The target is a YCII-related domain-containing protein from Alphaproteobacteria, and the sequence here may be just one domain of it. The site is a largely helical surface, mixing charged and nonpolar side chains, together with the strand that follows it.

Target: MALLVSVTRVSHIPVGPELEEFHAAHKELFGDAAGKLIFLRDPNDANQAAVVGEVHDLEKMRAISRTPEGDAMMRKFGFVEQLSYFLEDD

Starting antibody Fv: VH: EVQLVQSGAEVKKPGESLKISCKGSGYSLGFVVIGWVRQMPGKGLEWMGMINLESSVTRYSPSFQGQVTISADKSITTAYLQWSSLKASDTAMYYCARSRLIDSEDNKEPWGQGTLVTVSS VL: DIVMTQTPLSSPVTLGQPASISCRSSQSLFYFWGGNELSWLQQRPGQPPRLLIYKASDRASGVPDRFSGSGAGTDFTLKISRVEAEDVGVYYCMQAHQWPYTFGGGTKVEIK

This is the structural model for those sequences.
């Protein structure tokens, strides 16, 4: 298991009911391949966020993200463009 | 070895229906996504849509939304591309391709051999 | 949709000489959870497309080492170090960063 941090351009950050909807969809799609994601806002840029979570199976997480439903979820919940990502060292 | 085998060439008239197939063989992965690609005569490649064979969830490219139907039969690892009413402008080569889901050497991105569809009066 | 701009449109080359093909995307192809989702395909005359390069720089199984890919973000290059007769065909870049996946317009490599 490793901590992952992604710096991401976003159209918005889900809050309230939308955030609950995101967590449910994310859990259904990714199951045990990834942990719950935390959104960290950039206080100087409303269209930028850090997304933080545990990765249990990176290859499976990538594969799920490329499915029709995985891509649709990412677009629905405001993900636009990943700028970089970081993984915890073993 | 991983293979995608498509149904044979078709010669049709405008207004007729058509369903072509793409059958996978040679391996089993937890996630199988099959896409359809059109190549009009003398032109480049364009994605039409894709389907997750396990969930049957589809996505279409905007220019193909409502123009074709993509479906699957998971039990025989087969994807389908279907027209309810063909037009002369549907004359093209149609390829299926399996999306690469895992980056190991054992997981390749195979393409079918193509199905030539000719629509003429 | 992500626009893929491919140059040149035609690349006539002398046998044994290098070829270089450029592809630019309208936005970064660095995919969530890692990697540039840029592929290079080869389509020989009368054949289906064949994967050459994925993740911008990784060769697919069975692809000769004279093919190499480079680049990141929005600018990508396919190089053939020494063109052989069997390399004649059309080369496409393709992004799989987000749906709909899109192709470049193609580059015809031919022997002059």

Numbering is sequential along each chain. Antibody residues are marked VH or VL, and unmarked residues belong to the target. All structures and effects on binding here are computed predictions, not measurements.

In the starting model, VH gathers around the target's Pro68 and Glu69, while aromatic residues in VL's CDR-L1 loop reach toward the strand. Each mutant is made from, and compared with, the current lead: the best design so far.

What happens when CDR-H2 takes a bulkier side chain, VH p.Val57Trp?

Result: The substitution is predicted to be very harmful. VH Val57 rests against Glu69, and with tryptophan there the complex cannot be modelled confidently. The large ring may simply not fit.

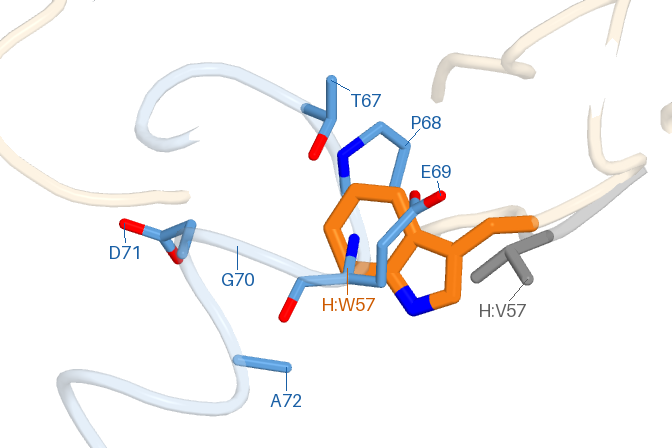
VH p.Val57Trp laid onto the earlier pose, with the old side chain gray, the new one orange and target residues Thr67 to Ala72 blue. Only one of the repeated predictions is pictured each time, with dashes for its possible hydrogen bonds; the description keeps to bonds found in a majority of the models.

How does an acid fare in place of a CDR-L1 aromatic, VL p.Trp33Asp?

Result: It is predicted to be very helpful, and this mutant becomes the current lead. The tryptophan lay against Leu4, Ser6, Leu37 and Met61, with a backbone hydrogen bond to Gln82. In a shifted pose, the aspartate contacts Leu58 and forms a salt bridge with Arg62. Charge pairing plausibly outweighs the lost nonpolar packing, although the new pose may also contribute.

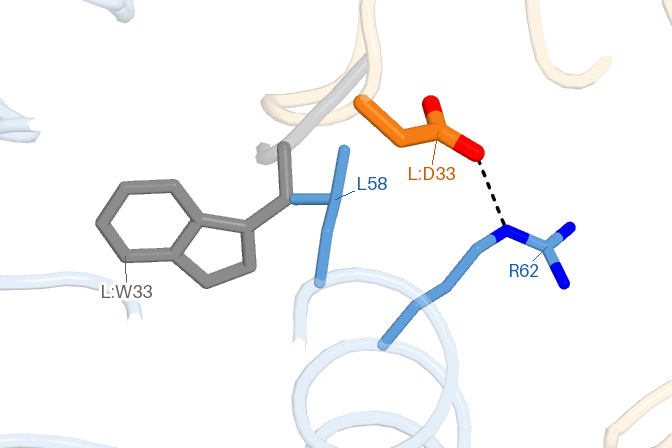
VL p.Trp33Asp beside Leu58 and Arg62, with the old binder laid onto the new pose.

What about a ring at another CDR-H2 position, VH p.Ile51Tyr?

Result: This one is predicted to be strongly harmful. The isoleucine only grazes Pro68, and the tyrosine finds no lasting target contact. The pose shifts, taking VH Asn52 and VH Val57 off Pro68, which suggests an indirect effect through the shape of the loop.

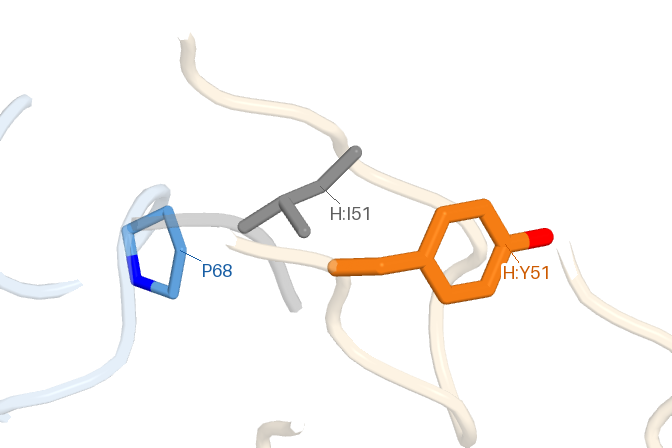
VH p.Ile51Tyr with the target's Pro68.

Does a conservative exchange, VH p.Met50Leu, make a difference?

Result: It is predicted to be very harmful. Both side chains sit against Pro68, so that contact alone does not explain the drop. Perhaps branched leucine fits less comfortably than flexible methionine.

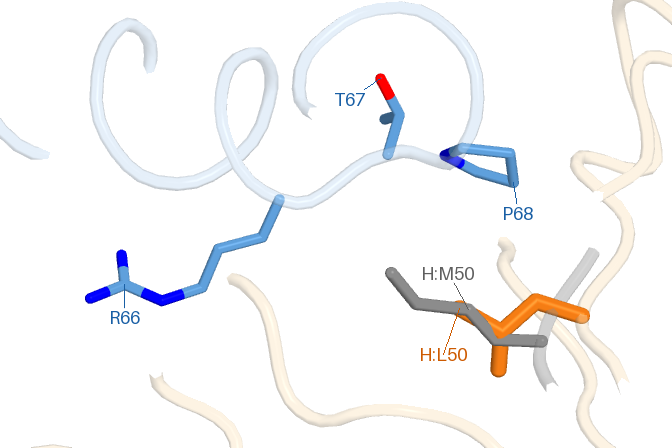
VH p.Met50Leu near Arg66, Thr67 and Pro68.

What follows from removing a CDR-L1 ring with VL p.Phe30Leu?

Result: The change is predicted to be harmless but no real gain, so it is not kept. In this pose either residue merely brushes Tyr85, apparently leaving little to lose.

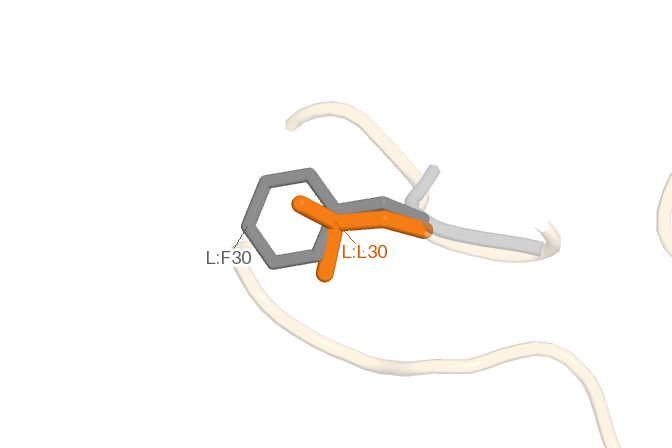
VL p.Phe30Leu, with no target residue near enough to draw.

How does CDR-L3 respond to a negative charge, VL p.Ala96Glu?

Result: The predicted effect is about neutral, and the current lead keeps its alanine. Both residues hydrogen-bond to Arg66 through their backbone, an interaction that needs no particular side chain.

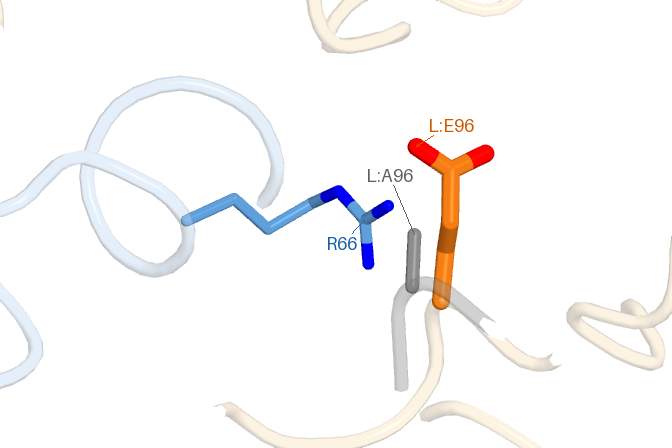
VL p.Ala96Glu next to Arg66.

What if a CDR-H1 side chain is trimmed, as in VH p.Val33Ala?

Result: Trimming is predicted to be severely harmful. The valine nestles against Thr67 and Pro68, whereas the alanine mutant yields no reliable bound arrangement. A lone methyl group is probably too small to fill that space.

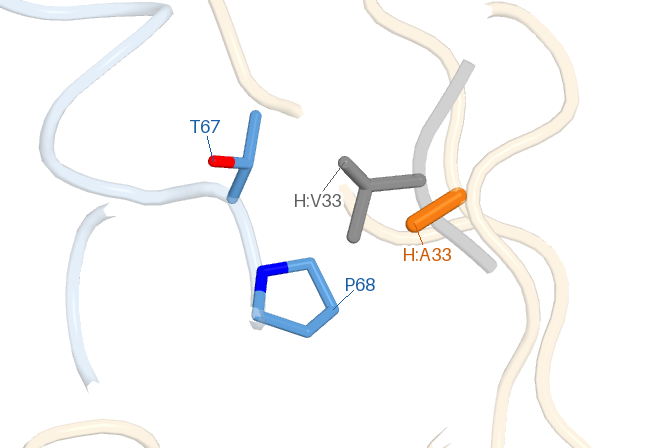
VH p.Val33Ala beside Thr67 and Pro68.

How does phenylalanine compare with the new aspartate, in VL p.Asp33Phe?

Result: The substitution is predicted to be harmful. Phenylalanine keeps contact with Leu58 and Arg62 and adds Met61, but it cannot form the salt bridge to Arg62. Charge seems to be worth more here than extra nonpolar surface.

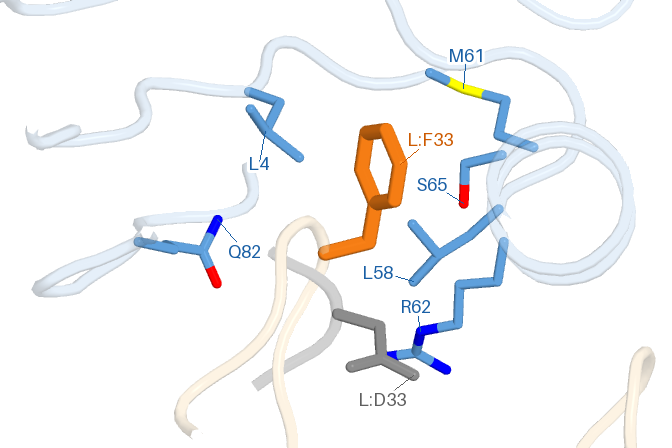
VL p.Asp33Phe near Leu58, Met61 and Arg62, with the old binder laid onto the new pose.

What does adding a side chain in CDR-L1 do, with VL p.Gly35Thr?

Result: It is predicted to be helpful, and the threonine joins VL Asp33 in the current lead. Glycine had no consistent target contact, while threonine lightly touches Arg62 and Arg66. The pose also shifts, bringing VL Phe30 onto Gln82 and Leu83. The benefit may owe more to this repositioning than to threonine's own contacts.

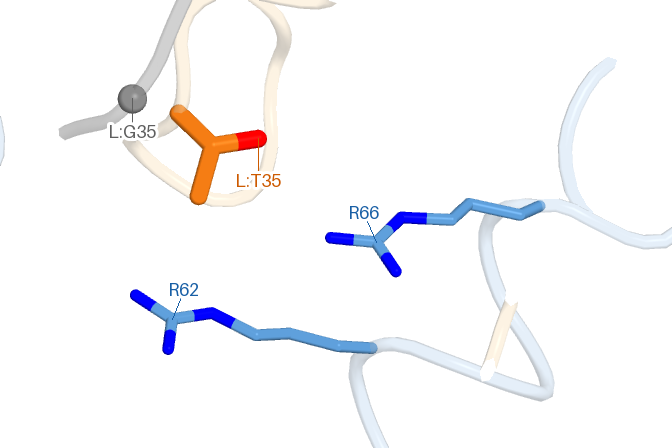
VL p.Gly35Thr by Arg62 and Arg66, with the old binder laid onto the new pose.

And if the loop's tyrosine becomes methionine, VL p.Tyr31Met?

Result: That is predicted to be harmful. Tyrosine hydrogen-bonds to Asp71 and the backbone of Ser65. Methionine has no hydroxyl and only skims Arg62 and Tyr85, and the pose moves so that VL Phe30 leaves Gln82 and Leu83. The tyrosine's bonds likely help hold the loop in place.

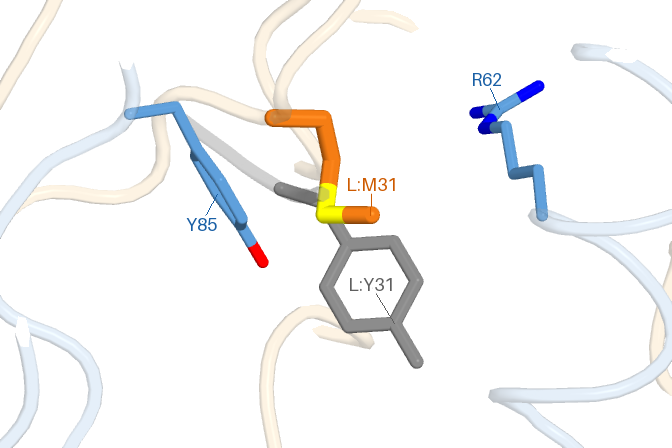
VL p.Tyr31Met with Arg62 and Tyr85, the old binder laid onto the new pose.

How does VL p.Phe30Leu fare now that VL Thr35 is present?

Result: This time it is predicted to be harmful. The phenylalanine now lies against Gln82 and Leu83, while leucine manages only a glancing contact with Tyr85. Its neighbor VL Tyr31 also loses its hydrogen bonds to Ser65 and Asp71. The same substitution can evidently cost more once the pose gives the original residue a job.

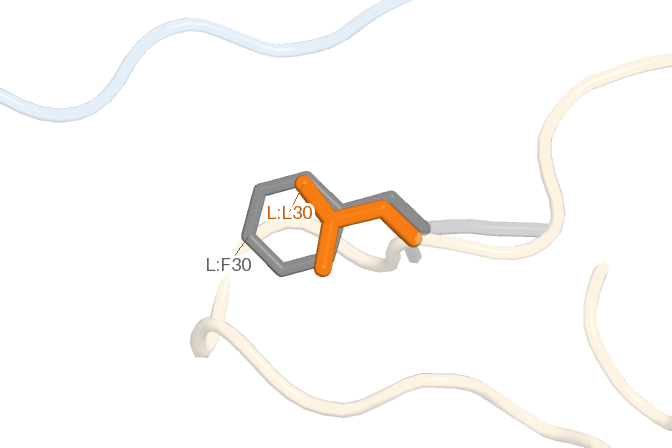
VL p.Phe30Leu with the old binder laid onto the new pose and no target residue close enough to draw.

What comes of a smaller, more polar ring, VL p.Phe32His?

Result: The exchange is predicted to be very harmful. Phenylalanine settles among Met74, Arg75, Phe79 and Val80, a largely nonpolar patch. Histidine ends up against Leu4, Arg62 and Tyr85 instead, and VL Phe30 loses Gln82 and Leu83. The patch appears to favor a more hydrophobic ring.

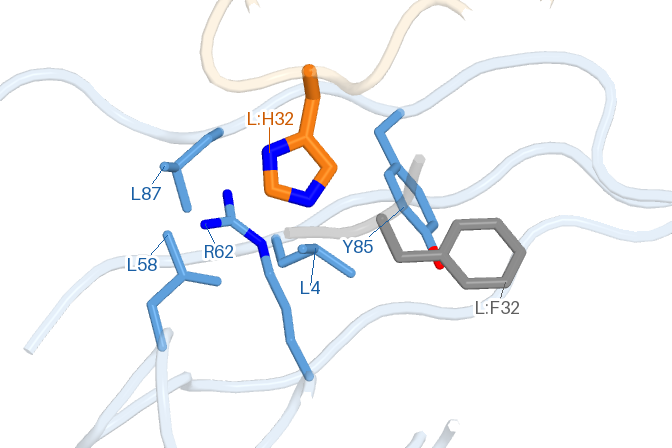
VL p.Phe32His with target residues including Leu4, Arg62 and Tyr85.

What about serine at the same position, VL p.Phe32Ser?

Result: Serine is also predicted to be very harmful. No trustworthy pose emerges, so its contacts cannot be read. Together with the histidine mutant, this points to VL Phe32 as a hydrophobic anchor.

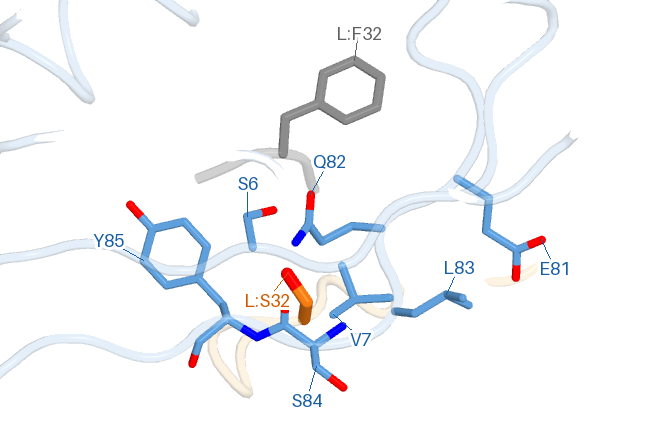
VL p.Phe32Ser laid onto the earlier pose, with Ser6, Val7 and Glu81 to Tyr85.

How does a beta-branched side chain perform in VL p.Phe30Ile?

Result: It is predicted to be harmful. Packing against Gln82 and Leu83 dwindles to a faint touch on Gln82. With leucine also falling short in this lead, a broad, flat ring seems to suit the strand better than an aliphatic chain.

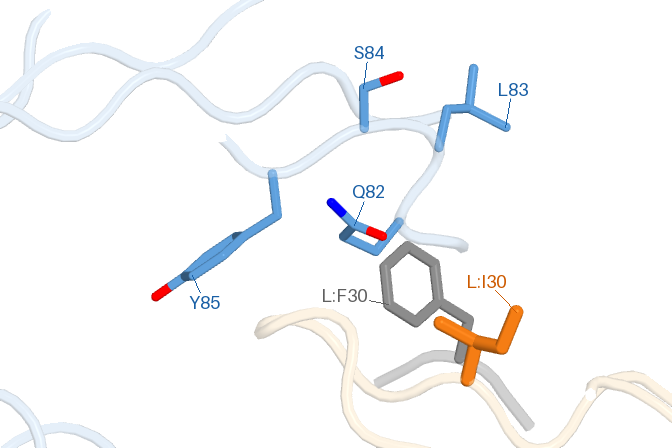
VL p.Phe30Ile alongside Gln82, Leu83, Ser84 and Tyr85.

What does VL p.Asp33Phe do in the lead that carries VL Thr35?

Result: Here it is predicted to be strongly harmful. The aspartate now makes its salt bridge with Arg66. Phenylalanine retains the packing and backbone hydrogen bond with Arg62 and adds Leu4, Met61 and Ser65, but gives up that bridge. Again, wider packing does not seem to make up for the charge.

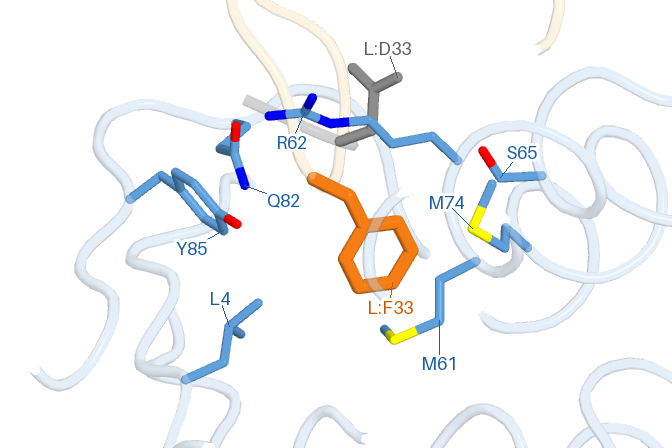
VL p.Asp33Phe among target residues including Leu4, Met61, Arg62 and Ser65.

What happens when a CDR-L2 charge is reversed by VL p.Lys55Glu?

Result: The reversal is predicted to be helpful and is carried into the current lead. Lysine placed a positive charge near Arg62, whereas glutamate forms a salt bridge with Arg66. Exchanging repulsion for attraction is the likely reason for the gain.

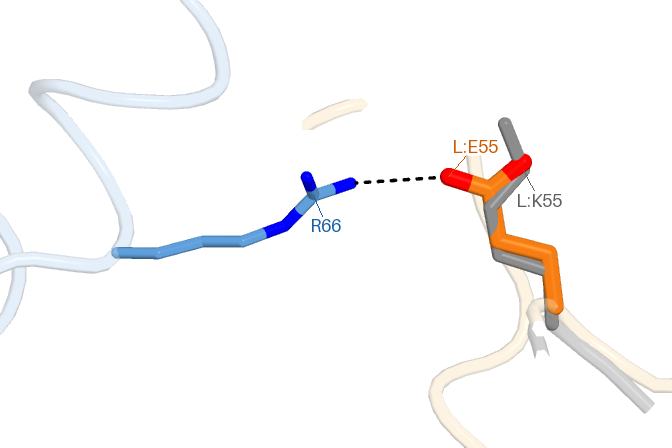
VL p.Lys55Glu next to Arg66.

How does CDR-L1 take the replacement of another glycine, VL p.Gly34Val?

Result: This substitution is predicted to be very harmful. Glycine scarcely meets Arg62 and Tyr85, and the valine mutant cannot be placed with confidence, so contacts offer little explanation. The loop may need glycine's small size or backbone freedom.

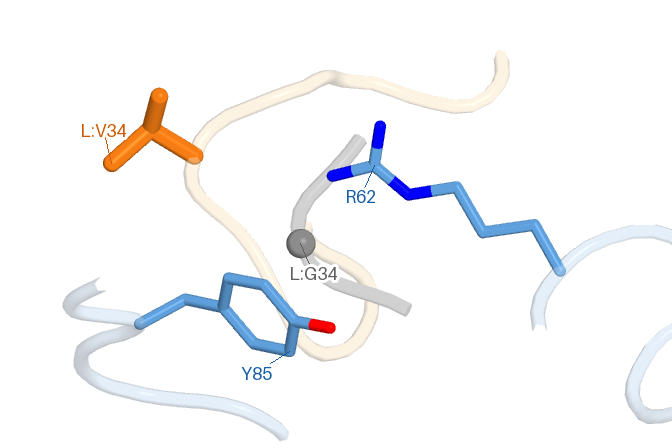
VL p.Gly34Val laid onto the earlier pose, near Arg62 and Tyr85.

What if CDR-H2 trades a charge for a ring, in VH p.Arg59Trp?

Result: The trade is predicted to be harmful. Both residues lean on Pro68 and Asp71, but only arginine forms a salt bridge with Asp71, which probably accounts for the difference.

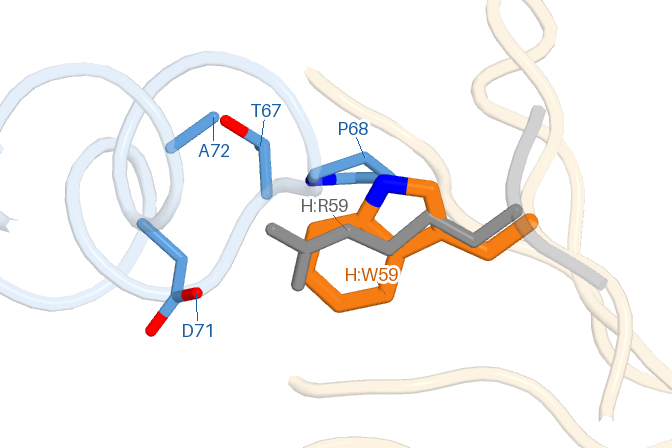
VH p.Arg59Trp with Thr67, Pro68, Asp71 and Ala72.

The best design of the series combines VL p.Trp33Asp, VL p.Gly35Thr and VL p.Lys55Glu. It ranks far above the start in predicted binding, and its interface is modelled with confidence.

Final Fv: VH: EVQLVQSGAEVKKPGESLKISCKGSGYSLGFVVIGWVRQMPGKGLEWMGMINLESSVTRYSPSFQGQVTISADKSITTAYLQWSSLKASDTAMYYCARSRLIDSEDNKEPWGQGTLVTVSS VL: DIVMTQTPLSSPVTLGQPASISCRSSQSLFYFDGTNELSWLQQRPGQPPRLLIYEASDRASGVPDRFSGSGAGTDFTLKISRVEAEDVGVYYCMQAHQWPYTFGGGTKVEIK

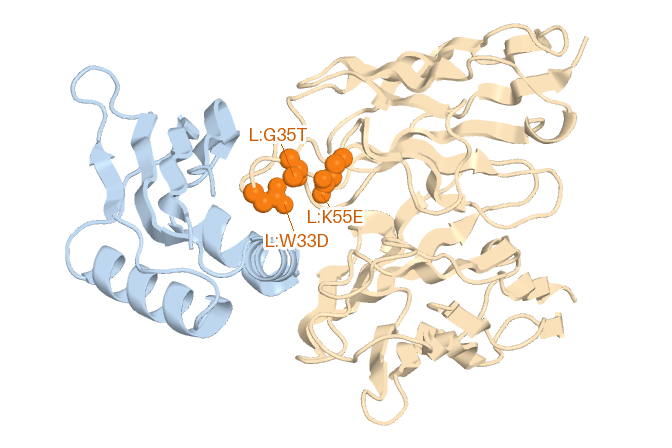
The whole final complex, with the target pale blue, the binder pale orange and the side chains that differ from the start as orange spheres.

Against this target, the predictions favor acidic and polar side chains facing Arg62 and Arg66. In the final model, VL Asp33, VL Glu37 and VL Glu55 form salt bridges with Arg66, while VL Thr35 hydrogen-bonds to it and rests on Arg62. Beside them, aromatics are preferred: VL Phe30 on the strand, VL Tyr31 bonding to Ser65 and Asp71, and VL Phe32 against the patch around Met74 and Phe79.

In VH, the models favor a close nonpolar fit around Pro68 and Glu69, supplied by VH Val33, VH Met50 and VH Val57. Polar partners complete the surface, with VH Asn52 and VH Ser55 hydrogen-bonding to Glu69 and VH Arg59 pairing with Asp71.

The predictions argue against aromatics at VH 51, 57 and 59 or VL 33, and against lysine at VL 55. They also discourage shrinking VH Val33, putting leucine at VH 50 or valine at VL 34, and replacing the CDR-L1 rings at VL 30 to 32 while they are engaged with the target.